Scientist: How does a small helical binder hold on to a patch of strands and loops where tyrosine rings and aliphatic side chains lie among polar groups that need hydrogen-bond partners? The target is a NusG-like N-terminal domain-containing protein from Portibacter.

Its sequence is: MSQVSQTYNLKENRLDVNISRWFVVYTKYKTEKYVVDKLTKKGITAYVPLLKYTRRYTRKIKHYEVPLINCYVFVKIIKDEYVKVLETEYVSGFLKNRGNLNEVREEEIEILKRIVGEEDDVIGEAISFEAGKKVEIISGNLTGLKGKLVEKQGKNEFLIELESIGYQFRMVVDIQHLRGLN

The starting minibinder, of 66 residues, is: DEELKRRFREYFRRRFEELGDRVAPNDVLIEFMDENPRQRQYLNDNFLEFTRIAFQKLRELRRERQ

Colleague: The structures, and whether a mutation strengthens, weakens or preserves binding, come from computation rather than measurement. Each mutant is compared with the template, meaning the best design so far.

Scientist: What does I to Y at position 30, in helix 2, do?

Colleague: Predicted affinity falls sharply. The binder's I30 rests against target Y26 and C71, whereas the mutant has no reliably modelled pose. A tyrosine ring may be too bulky or too polar for that spot.

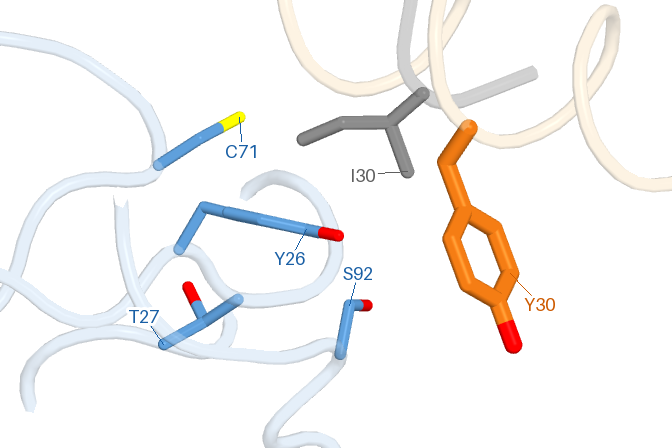
I to Y at position 30, with the old side chain gray, the new one orange, and target Y26, T27, C71 and S92 blue. Each close-up shows one of several predicted models, with close polar atoms joined by dashes; the discussion ignores those that don't recur across predictions.

Scientist: And I to H at position 30?

Colleague: Again there is a large fall in predicted affinity, and the binder's placement is uncertain. Both replacements put a flat ring with polar atoms where isoleucine was, suggesting that target Y26 and C71 prefer an aliphatic partner here.

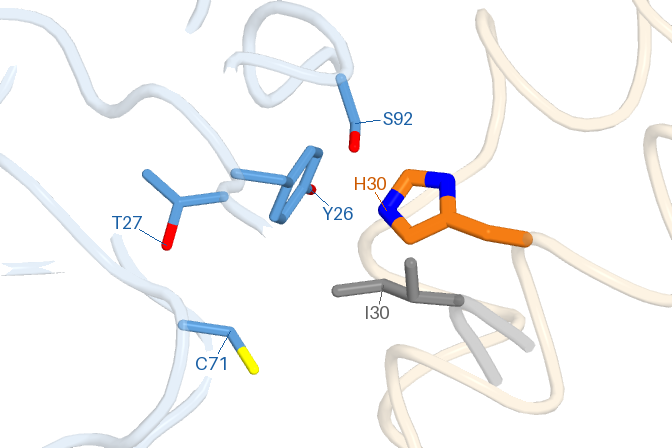
I to H at position 30, with target Y26, T27, C71 and S92.

Scientist: What about R to D at position 52, in helix 3?

Colleague: Predicted affinity falls. The binder's R52 only grazes target A126 and I127, yet the mutant cannot be placed with confidence. Charge reversal might matter, but those faint contacts don't explain the result.

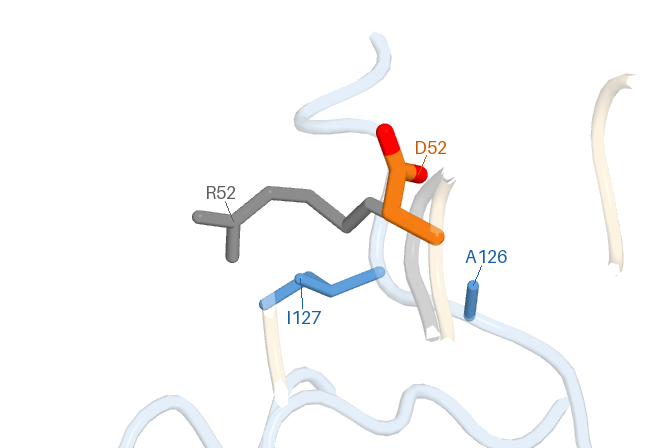
R to D at position 52, with target A126 and I127.

Scientist: How does D to N at position 34 fare?

Colleague: Predicted affinity hardly moves. Neither side chain keeps a contact with the target from this helix 2 position, so the charge seems dispensable. The template remains the starting design.

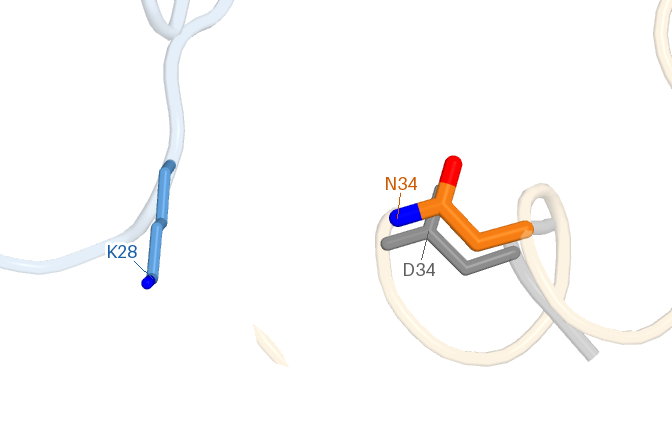
D to N at position 34, with target K28.

Scientist: Take A to N at position 24, in the loop before helix 2.

Colleague: Predicted affinity rises substantially, and this mutant becomes the template. Alanine merely brushes target N70, while asparagine settles against both N70 and Y29. The longer, polar side chain probably bridges a gap to these partly polar neighbours.

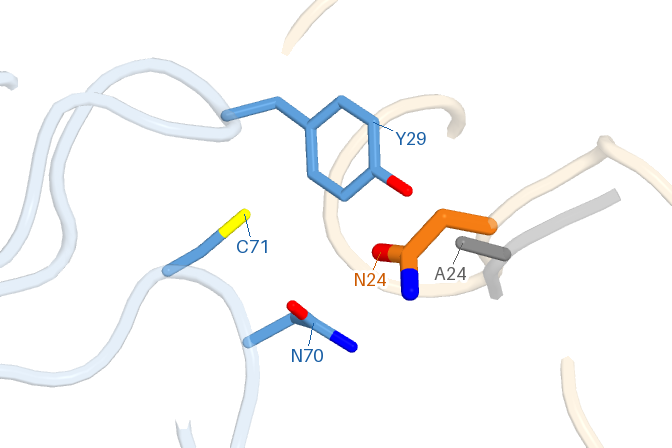
A to N at position 24, with target Y29, N70 and C71.

Scientist: On that template, what follows from M to I at position 33?

Colleague: A fall in predicted affinity. From helix 2, the binder's M33 reaches target Y26, but the shorter, branched isoleucine makes no lasting contact. Binder N44 also stops packing against that ring, and a new salt bridge from binder D45 to target K96 apparently doesn't compensate.

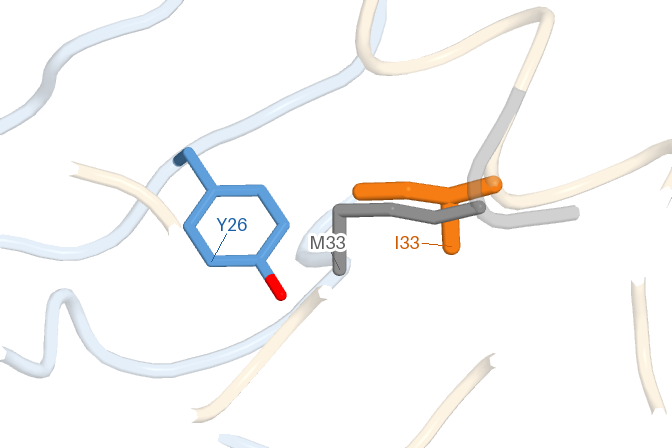
M to I at position 33, with target Y26.

Scientist: And R to Q at position 59, in helix 3?

Colleague: Predicted affinity stays about level. Neither residue engages the target consistently. The salt bridge between binder D45 and target K96 appears here too, without evident benefit, and the template keeps its arginine.

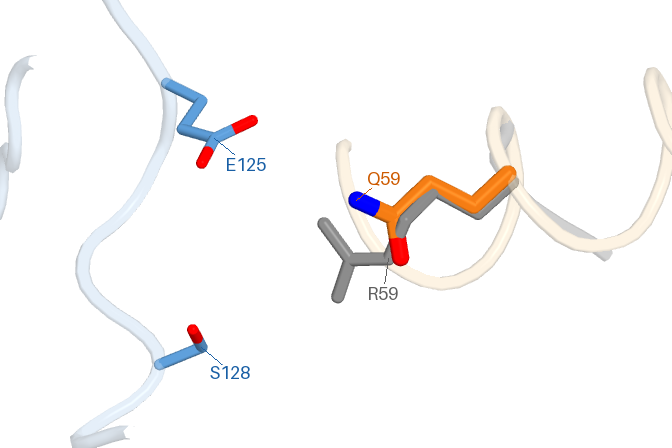
R to Q at position 59, with target E125 and S128.

Scientist: What happens with L to Y at position 48, in the same helix?

Colleague: Predicted affinity falls steeply. In the template, leucine lies against target L95, N97 and G166. Tyrosine meets target Y26 instead, with the binder in a different pose, which suggests that the ring doesn't fit the space leucine occupies.

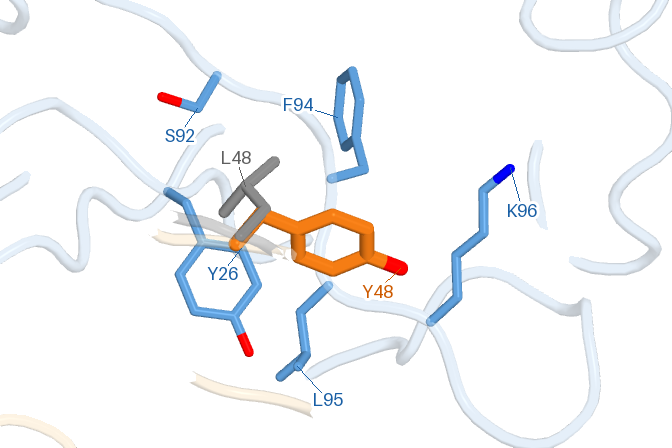
L to Y at position 48, with the old binder laid onto the new pose beside target Y26, S92, F94, L95 and K96.

Scientist: And L to I at position 48?

Colleague: Predicted affinity rises, so the mutation joins N24 in the template. Isoleucine keeps the contacts with target L95, N97 and G166 and adds I165. It is the same size as leucine, so moving the branch probably improves the nonpolar fit.

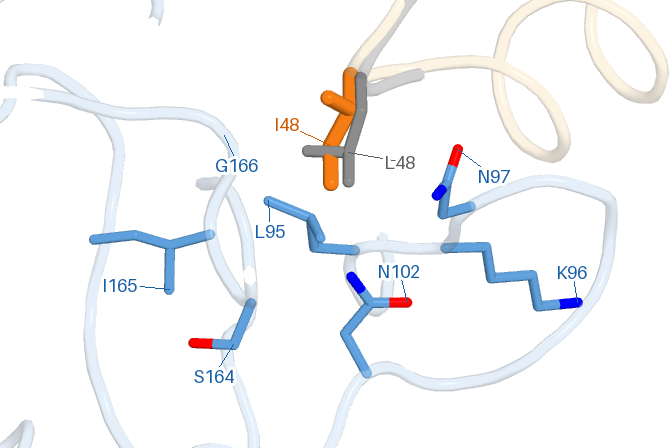
L to I at position 48, with target residues including L95, N97, I165 and G166.

Scientist: Back in helix 2, what does D to Q at position 27 give?

Colleague: Much the same predicted affinity, so the template stands. Both side chains lean on target Y29, a contact that seems not to need a negative charge.

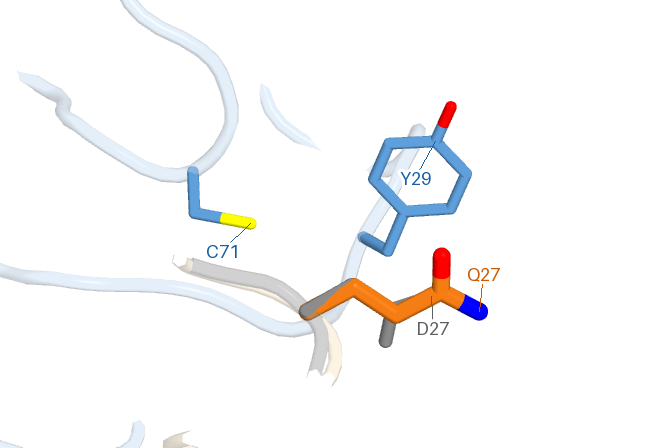
D to Q at position 27, with target Y29 and C71.

Scientist: How about Q to R at position 41, in helix 3?

Colleague: Predicted affinity is essentially unchanged. Glutamine only skims target K96, and arginine finds no regular partner, so the position probably contributes little. The mutation isn't carried forward.

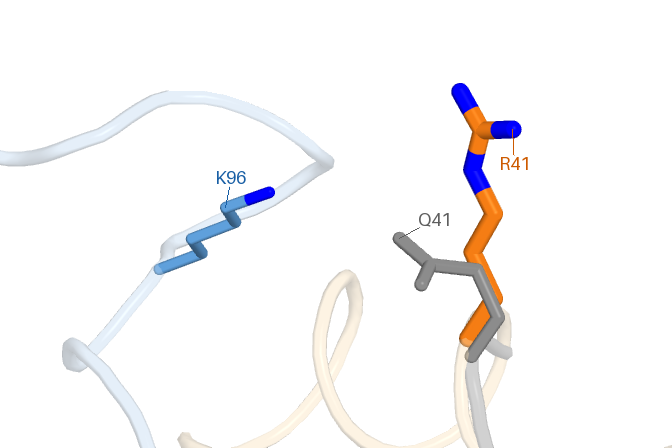
Q to R at position 41, with target K96.

Scientist: What of M to E at position 33?

Colleague: Predicted affinity falls a long way. Methionine's contact with target Y26 disappears, the pose shifts, and binder I48 loses target I165 and G166. Neither charged glutamate nor shorter isoleucine holds the ring, so the position seems to need both reach and nonpolar character.

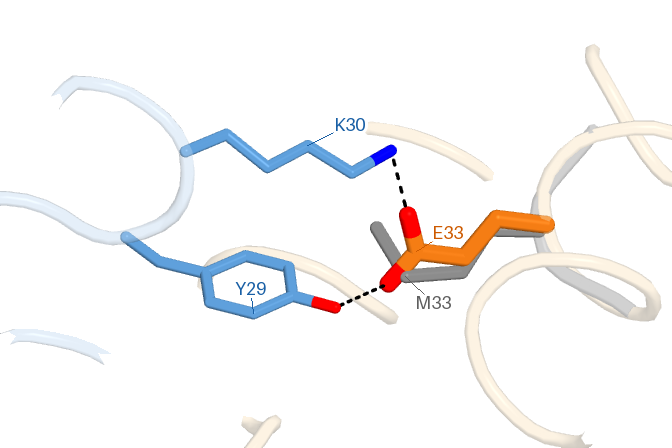
M to E at position 33, with the old binder laid onto the new pose beside target Y29 and K30.

Scientist: And D to F at position 27?

Colleague: Here predicted affinity falls. Phenylalanine touches target Y29, as aspartate does, so the contacts offer no explanation. Since glutamine is tolerated, the position may simply favor a polar side chain over a large hydrophobic ring.

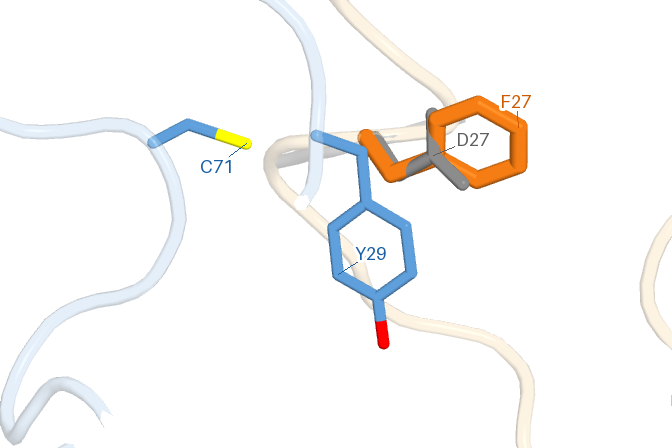
D to F at position 27, with target Y29 and C71.

Scientist: Next to it in helix 2, what does N to A at position 26 do?

Colleague: Predicted affinity falls. The binder's N26 hydrogen-bonds to the backbone of target N70 and to target Y167, while touching C71. Alanine retains only the C71 contact. Binder T51 gains a contact with target Y167, but that apparently can't replace the amide's bonds.

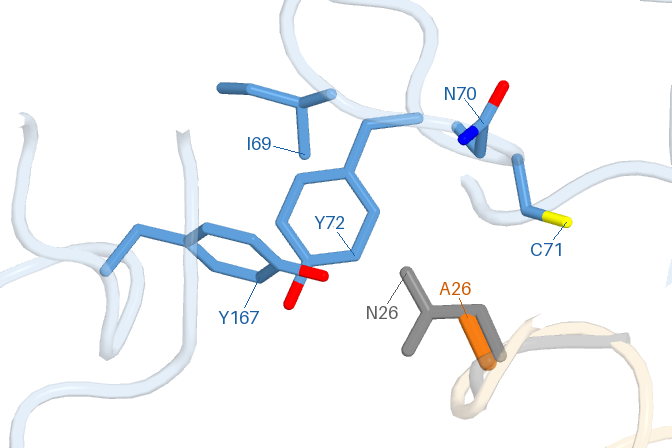
N to A at position 26, with target I69, N70, C71, Y72 and Y167.

Scientist: Consider F to I at position 47, in helix 3.

Colleague: The fall in predicted affinity is large. Phenylalanine nestles among target Y26, Y72 and L95. Isoleucine loses Y72, though its backbone gains a hydrogen bond with that of target K96. Other contacts rearrange too: target Y26 loses its packing with binder M33 and its hydrogen bond with binder N44, instead touching and bonding to binder N26, while binder N24 leaves target N70. The phenyl ring probably keeps the surrounding interface in register.

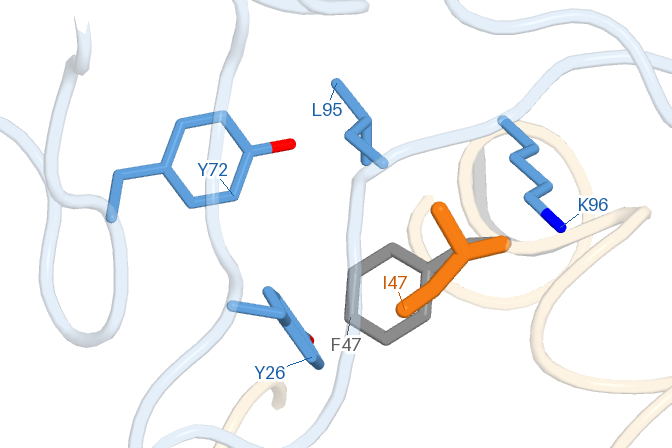
F to I at position 47, with target Y26, Y72, L95 and K96.

Scientist: What about N to V at position 44, a turn earlier in that helix?

Colleague: Predicted affinity falls heavily. Asparagine lies against target Y26 and hydrogen-bonds to it, whereas the valine mutant has no dependable pose. Valine's side chain cannot make that bond, which is a plausible cause.

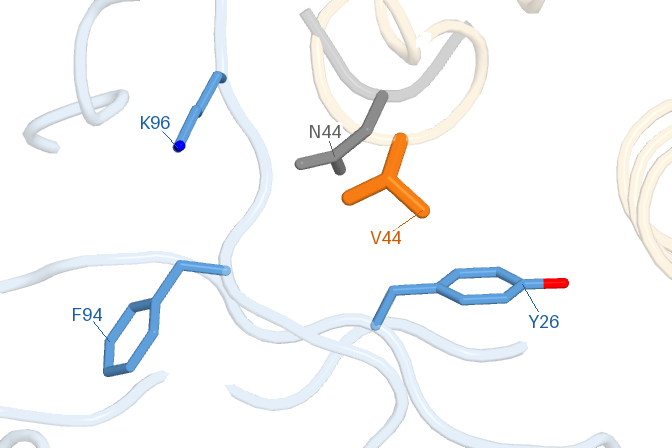
N to V at position 44, with target Y26, F94 and K96.

Scientist: And N to S at position 44?

Colleague: Predicted affinity rises, and serine enters the template. It preserves the hydrogen bond to target Y26 while giving up the packing. Taken with valine, this suggests that the bond is what matters, and that a small hydroxyl supplies it with less crowding.

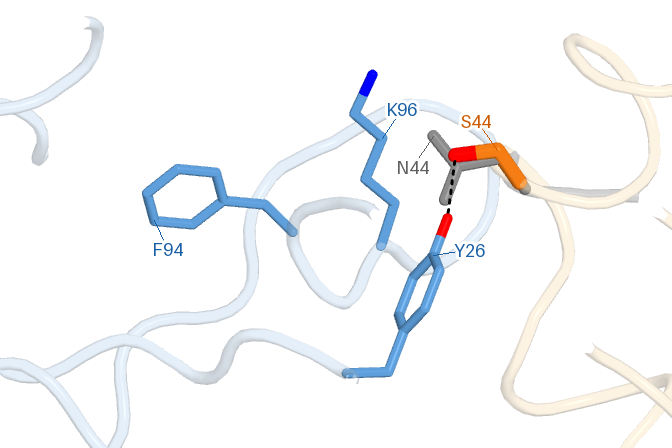
N to S at position 44, with target Y26, F94 and K96.

Scientist: Which design comes out best overall?

Colleague: The one combining A to N at position 24, L to I at position 48 and N to S at position 44. Its predicted affinity is far above that of the start, and its interface is modelled with confidence.

Its sequence is: DEELKRRFREYFRRRFEELGDRVNPNDVLIEFMDENPRQRQYLSDNFIEFTRIAFQKLRELRRERQ

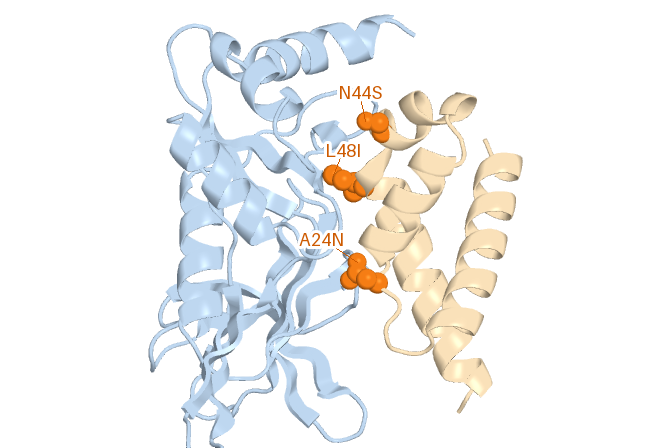
The whole final complex, with the target pale blue, the binder pale orange, and the mutated side chains N24, S44 and I48 as orange spheres.

Scientist: So what does this target want from a binder?

Colleague: The predictions favor a closely fitted nonpolar group around target Y26: aliphatic isoleucine at binder position 30, long methionine at 33, and phenylalanine at 47, which also reaches target Y72 and L95. At 48 they favor isoleucine against target L95 and I165.

Around these, they favor well-placed polar side chains: asparagine at 24 against target Y29 and N70, asparagine at 26 bonding to target N70 and Y167, and serine at 44 bonding to target Y26. Binder R40, D45, T51 and F55 also make contacts, but no mutant tests them.

Binder positions 27, 34, 41 and 59 accept the polar swaps tried, without predicted gain. The predictions argue against rings at 27, 30 and 48, shortening or charging 33, replacing the ring at 47, removing side-chain hydrogen bonds at 26 or 44, and reversing the charge at 52.